Designing a minibinder for a Bacteroidales sigma-70 factor

The target is an RNA polymerase sigma-70 factor from Bacteroidales.

Target sequence: MHSAKKDDDLRKFEQLFKSYYEPLCRYAYSFVLDADEAEEIVQEFFYQFWLKRKKISIKFSMKSYMYRSIRNRCIRFLQHKKLEDMYSSQNVLSLSADTPQDELDRNQLNEVVQETLKSLPSRIRRTFLLSRVNGLKYKEIAKLLSVSIKTVEADMGKALLELRTQLVRRGFINK

Starting binder sequence: GVTRQSINWVRFLIHFLKKKSKIGGLSEEDRRFIRDKLPFFQRNPYLPQEEAEENFRAVRRRAGAIADQ

Predicted structure:
């Protein structure tokens, strides 16, 4: 009843998925900074990719197509979340407090890194994460973000300087 | 054995089936299957290997049949 060609198509899709799922999730994480949302975005991308697989004409790199698609989806998510956050913040009171958790957090290093990354301009943060987490070369980052290689180098320098500054200030390193 | 890539794939297949259920084209039996299996995979990544493999095969088989439509 079922065609052997359709089973082969699904097997090939599974192989593509397994090769790129985790790298794309790390890439999406660099935008949304939420692991569950990053996975949902990537899962939705692969769902739509499968549905449209015979309509999509990819004449360039499949890798570049997938990374660009994830970037566009992340941007749309952030725009939608920004509107939701603005509405919610109008209804939320914030309290200033010293908490024991702030003083007892054993993962203080990880929190400093995350706080520093969140404080960086978005392009600088994405450049850093694409390099250090996703392992992309500067040339690949420049292409993905539509900036020059010199801009990537400068943004990495700014990210590393700010991270080092915060780690020295907080006593995690001496230089 | 059950690998991280296999778990990711099954989670995607469940996501796929859930999306198909919302836009129609799934039988009531398929919708019930998704409803029963989705919490199973969301709650318990450390299942005994035999049970995990049976559920992986069932999900893969069901998703394959639906994708062939």
């Amino acid at each position: 009843m079922h065609s052997a060609k359709k089973d082969d198509d699904l097997r090939k899709f599974e192989q593509l998925f397994k090769s790129y799922y985790e790298p794309l999730c790390r890439y999406a994480y660099s935008f949304v900074l939420d692991a569950d949302e990053a996975e949902e975005i990537v899962q939705e991308f692969f769902y739509q990719f499968w549905l449209k697989r015979k309509k999509i004409s990819i004449k360039f790199s499949m890798k570049s197509y997938m990374y660009r698609s994830i970037r566009n989806r992340c941007i749309r998510f952030l725009q939608h979340k920004k509107l939701e956050d603005m509405y919610s913040s109008q209804n939320v009171l914030s309290l200033s407090a010293d908490t024991p958790q702030d003083e007892l957090d054993r993962n203080q290093l990880n929190e400093v890194v995350q706080e520093t990354l969140k404080s960086l301009p978005s392009r600088i943060r994405r450049t850093f994460l694409l390099s250090r987490v996703n392992g992309l070369k500067y040339k690949e980052i420049a292409k993905l973000l539509s900036v020059s290689i010199k801009t990537v180098e400068a943004d990495m320098g700014k990210a590393l300087l700010e991270l080092r500054t915060q780690l020295v200030r907080r006593g995690f390193i001496n230089k | 054995g059950v690998t991280r890539q296999s778990i990711n794939w099954v989670r995607f297949l469940i996501h796929f089936l859930k999306k198909k259920s919302k836009i129609g084209g799934l039988s009531e039996e398929d919708r019930r299957f998704i409803r029963d299996k989705l919490p199973f995979f969301q709650r318990n990544p450390y299942l005994p290997q035999e049970e995990a493999e049976e559920n992986f095969r069932a999900v893969r088989r069901r998703a394959g049949a639906i994708a062939d439509q």

All structures and outcomes here are computed rather than measured, so real binding may differ.

What does W9M/H15F do in the binder's first helix?

Result: The pair is predicted to be tolerated, and the start remains the running best. Met9 keeps target Glu14 and Phe17 but loses the tryptophan's reach to Leu10, Phe13 and Lys18. Phe15 gives up hydrogen bonds to target Gln43 and Glu44 while adding packing against Glu44 and Tyr47, which may compensate.

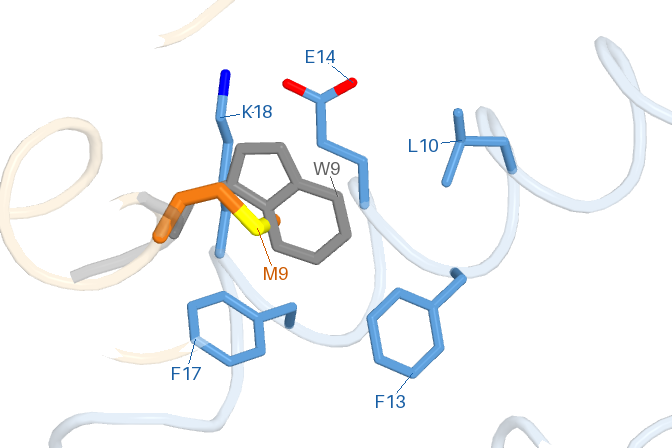
W9M beside target Phe13, Glu14 and Phe17, with the old side chain gray, the new one orange and target residues blue. Throughout, dashed lines are the polar contacts of just the one model drawn; the text counts only contacts that most of the models share.

How does N8R/R11Y fare in the same helix?

Result: The calculation disfavors it and cannot place the binder reliably. Binder Asn8 had rested against target Tyr21 and hydrogen-bonded to Glu22, while binder Arg11 only grazed the target. Either substitution could be responsible.

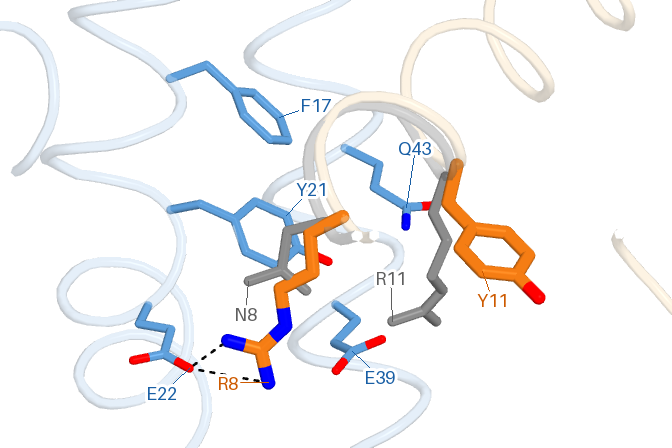
N8R/R11Y near target Tyr21, Glu22, Glu39 and Gln43.

What if K19E/D68N changes charges in the first and third helices?

Result: The modelled interaction is about the same, and the start stays. Glu19 replaces a salt bridge to target Glu44 with a like-charge encounter but still lies against Tyr47. Binder Asn68 adds a backbone hydrogen bond with target Lys6, possibly offsetting the cost.

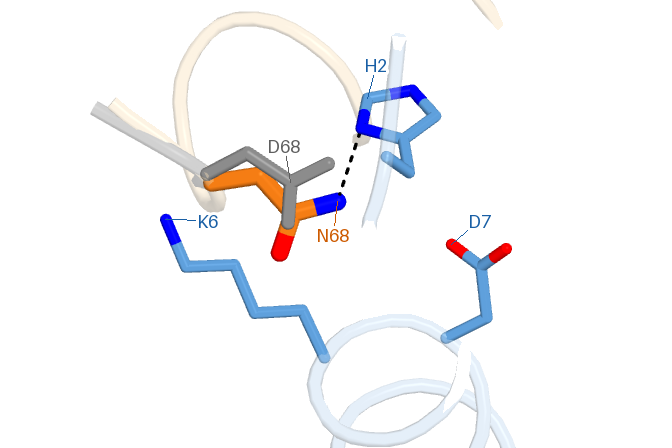
D68N near target His2, Lys6 and Asp7.

What follows from the smaller side chains of F12V/I23V?

Result: A large predicted loss follows, with no dependable placement. Binder Phe12 had nestled among target Phe13, Phe17, Phe46 and Tyr47, whereas loop residue Ile23 only brushed that tyrosine. Valine is probably too short to fill this aromatic site.

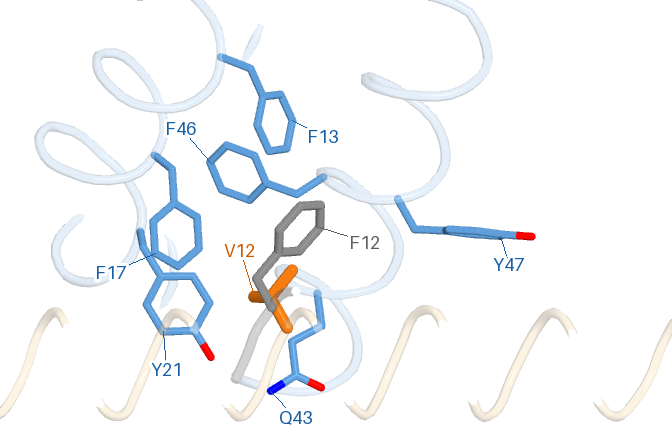
F12V among target Phe13, Phe17, Phe46 and Tyr47.

How does F12V/K19M compare with the running best?

Result: It is predicted to be severely damaging, and the binder's position is again uncertain. Met19 cannot form the lysine's salt bridge to target Glu44, but losing that bridge was tolerated earlier. The shared F12V is the likelier cause, though it is not tested alone.

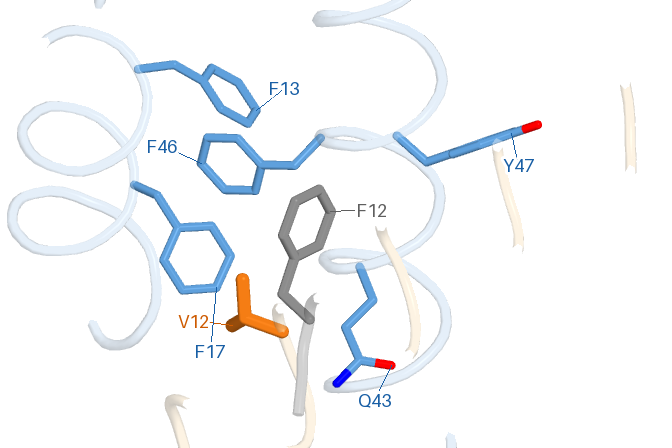
F12V, laid onto the earlier design's pose, with target Phe13, Phe17, Phe46 and Tyr47.

What happens with H15Y/K19R?

Result: The calculation favors this candidate, which becomes the running best. Tyr15 retains the histidine's hydrogen bond to target Glu44, drops the one to Gln43, and extends its packing from Gln43 to Glu44 and Tyr47. A larger ring with a polar tip plausibly suits this mixed surface. Binder Arg19 repeats the lysine's contacts.

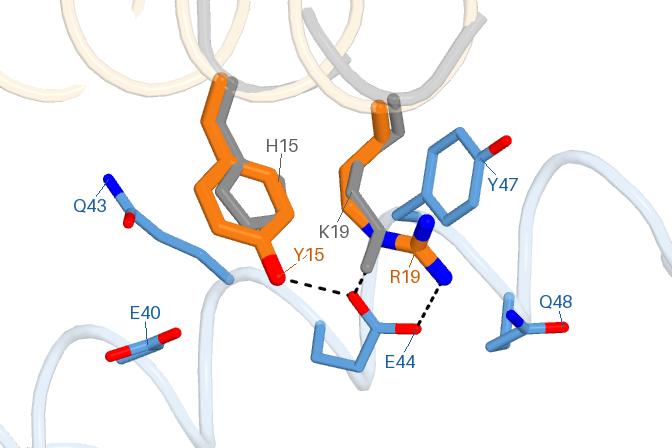
H15Y/K19R beside target Gln43, Glu44 and Tyr47.

Where does Y15R/F16G lead?

Result: The modelled interaction gets weaker. The binder shifts, and Arg15 bridges to target Glu40 but leaves Glu44 and Tyr47. Gly16 lacks the ring that lay against target Tyr47 and Trp50, and may also loosen the helix. The two effects cannot be separated.

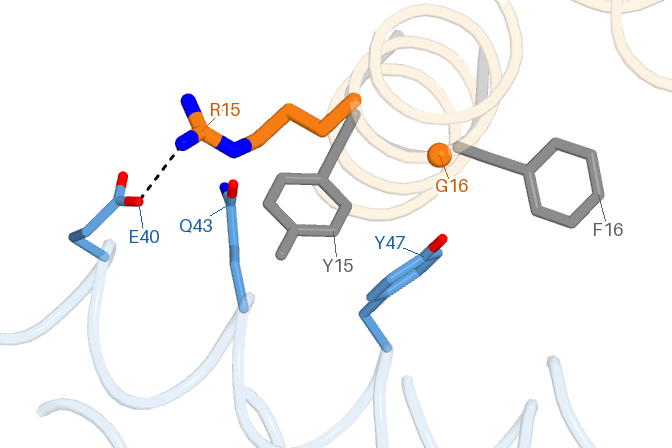
Y15R/F16G near target Glu40, Gln43 and Tyr47, with the old binder laid onto the new pose.

Does N8T/A67V make a difference?

Result: The prediction hardly moves, and neither substitution is kept. Thr8 holds target Tyr21 but loses the asparagine's hydrogen bond to Glu22. In the third helix, Val67 settles against target Trp50, which alanine only skimmed.

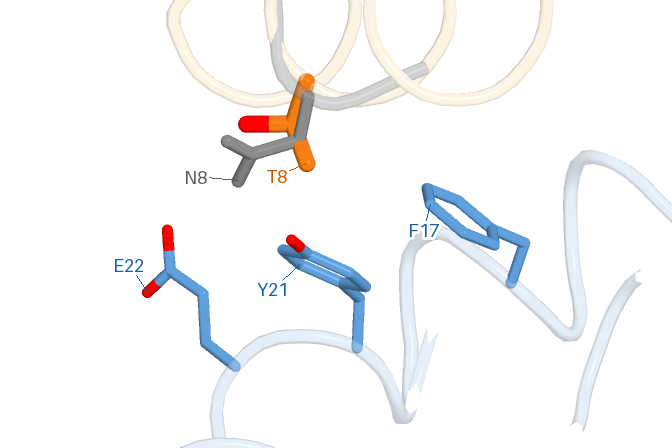
N8T beside target Phe17, Tyr21 and Glu22.

What does the calculation make of S6P/R11Y?

Result: This candidate is disfavored. Tyr11 forfeits the salt bridge that Arg11 makes with target Glu39 in the running best. Binder Ser6 had little contact to lose, but proline may distort the first helix, which would fit binder Arg4 letting go of target Glu22.

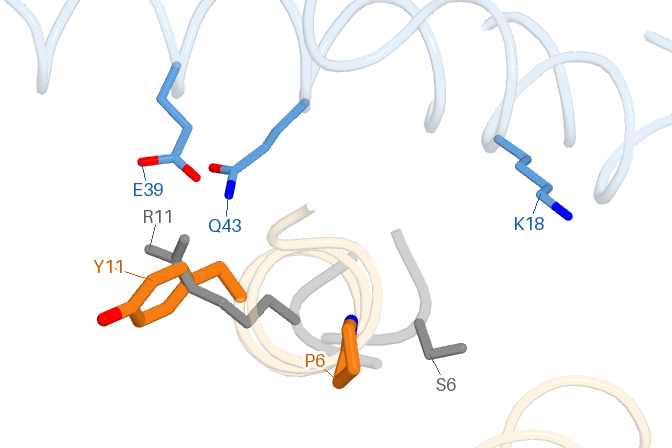
S6P/R11Y near target Lys18, Glu39 and Gln43.

What if R19K alone restores the lysine?

Result: The reversal is predicted to be neutral, so Arg19 stays. Either side chain pairs with target Glu44 and leans on Tyr47. This points to binder Tyr15 as the source of the earlier gain.

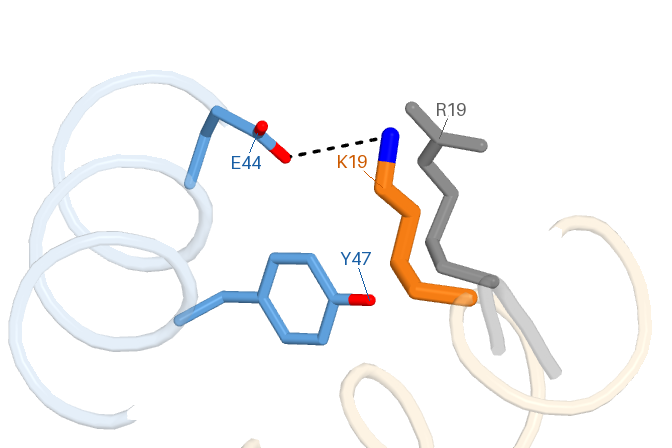
R19K near target Glu44 and Tyr47, with the old binder laid onto the new pose.

How does R60I fare in the third helix?

Result: It is predicted to be advantageous and joins the running best. Arg60 had formed a salt bridge with target Glu14. In a shifted pose, Ile60 sits against target Trp50 and makes a backbone hydrogen bond with it, while binder Arg57 takes over the bridge. The binder thus seems to gain nonpolar contact without sacrificing the charge pair.

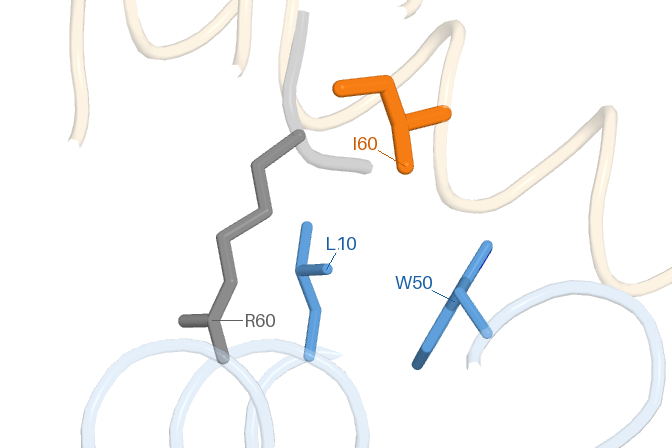
R60I near target Leu10 and Trp50, with the old binder laid onto the new pose.

What comes of R19K/K20L in the first helix?

Result: The modelled interaction gets much stronger, and both substitutions carry forward. Lys19 keeps the bridge to target Glu44, while Leu20 touches target Tyr47 less than the lysine did. Binder Arg11 gains a backbone hydrogen bond with target Gln43, but binder Trp9 loses some packing. These contacts do not explain so large a gain.

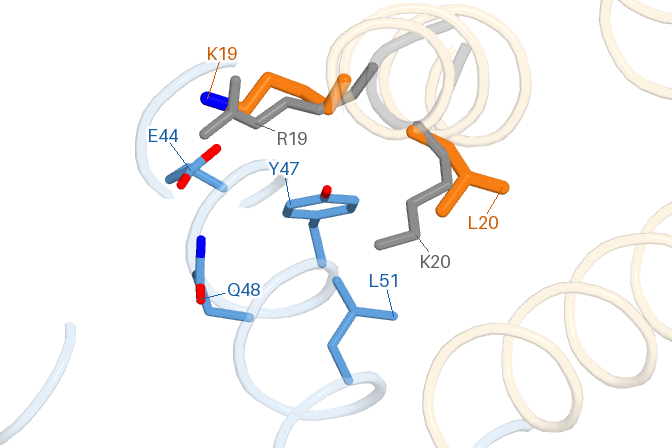
R19K/K20L beside target Glu44, Tyr47, Gln48 and Leu51.

What is the effect of R4P/F16V?

Result: The pair is predicted to be tolerated but is not adopted. Pro4 loses the salt bridge to target Glu22, and Val16 keeps target Tyr47 while losing Trp50. Neither lost contact appears essential in this setting.

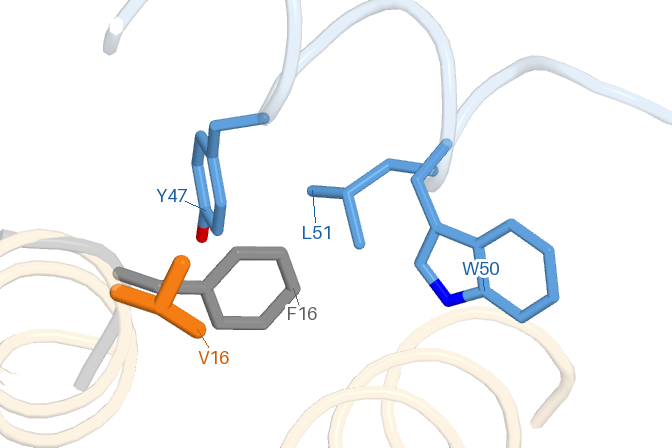
F16V beside target Tyr47, Trp50 and Leu51.

And Q5D/F56M, in the first and third helices?

Result: There is no clear predicted change, and the running best stands. Asp5 largely withdraws from target Lys18, and Met56 keeps target Glu14 but loses the ring's contacts with Phe13 and Phe17. A new salt bridge from binder Glu53 to target Lys18 may compensate.

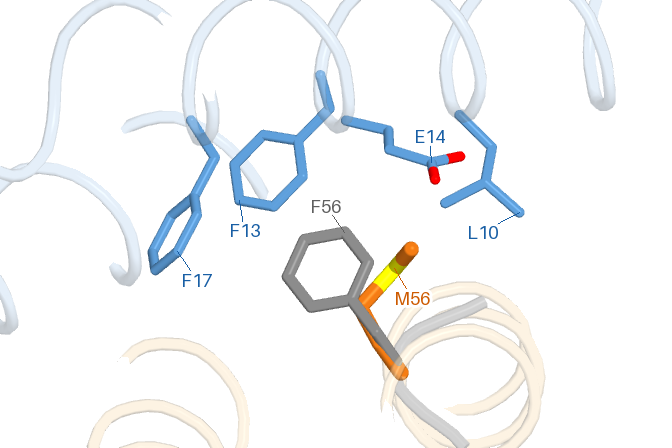
F56M near target Phe13, Glu14 and Phe17.

Does K19R matter now that its neighbor is Leu20?

Result: The calculation shows no real preference, so Lys19 stays. Arg19 preserves the bridge to target Glu44 and adds a backbone hydrogen bond with Tyr47. Since the two residues again look interchangeable, K20L probably accounts for the earlier large gain.

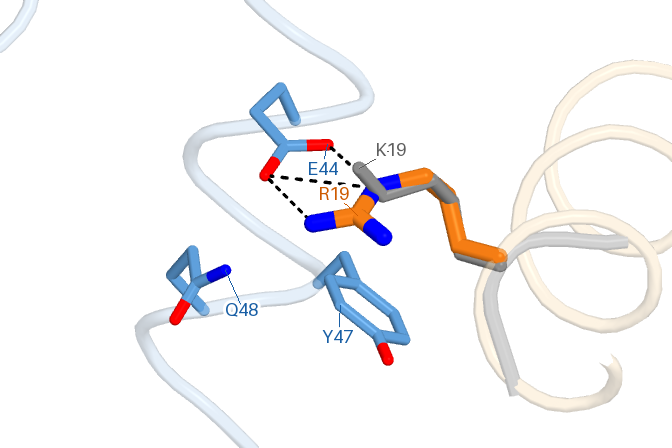
K19R beside target Glu44, Tyr47 and Gln48.

What does the nonpolar substitution Q5M bring?

Result: The modelled interaction holds level, and Gln5 is retained. Met5 touches target Phe17 as well as the glutamine's partner Lys18, so added contact need not mean a predicted gain.

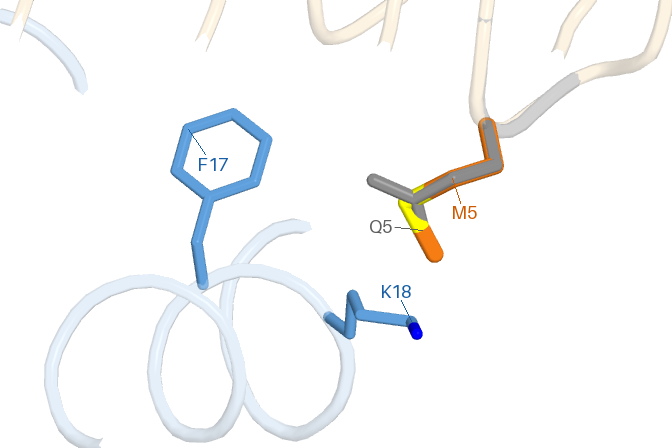
Q5M near target Phe17 and Lys18, with the old binder laid onto the new pose.

How does the binder respond to Y15P/I60E?

Result: The predicted loss is large. Pro15 gives up the tyrosine's packing and its hydrogen bond to target Glu44, and may bend the helix. Glu60 only grazes target Leu10, where isoleucine engaged Leu10, Phe13 and Trp50. A charge likely suits that nonpolar patch poorly, though either substitution could dominate.

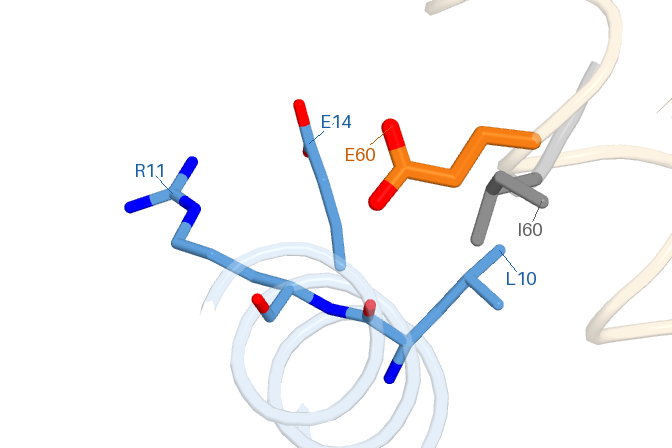
I60E near target Leu10, Arg11 and Glu14, with the old binder laid onto the new pose.

The best design overall carries H15Y/K20L/R60I and is strongly favored over the start by the calculation: GVTRQSINWVRFLIYFLKKLSKIGGLSEEDRRFIRDKLPFFQRNPYLPQEEAEENFRAVIRRAGAIADQ

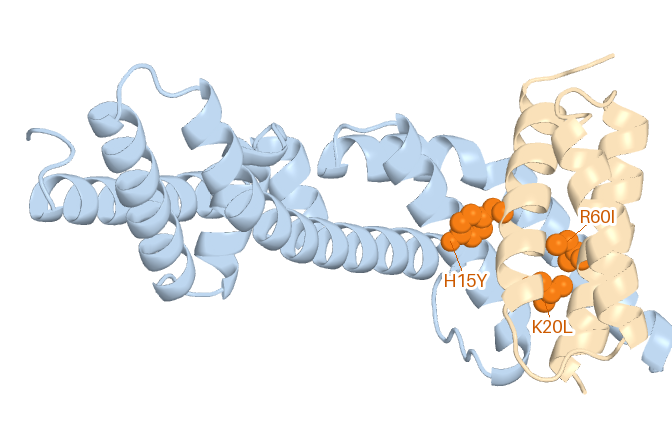
The final complex, with the target pale blue, the binder pale orange and side chains that differ from the start as orange spheres.

The predictions favor a binder that covers this target's aromatic surface with two helices. In the first, they favor a large ring at position 12, facing target Phe13, Phe17, Phe46 and Tyr47, and tyrosine at 15 for packing and hydrogen bonding. Position 16 appears to want a nonpolar side chain against target Tyr47. Leucine seems preferable to lysine at 20, for unclear reasons. In the third helix, isoleucine at 60 suits target Leu10, Phe13 and Trp50.

Around this core, binder Arg11 pairs with target Glu39, and lysine or arginine at binder position 19 pairs with target Glu44, though that bridge looks dispensable. Binder positions 4, 5, 9 and 56 show some latitude. The predictions argue against valine at 12, tyrosine at 11, glycine at 16, glutamate at 60 and proline at 6 or 15, with the caution that each was tried only alongside another substitution.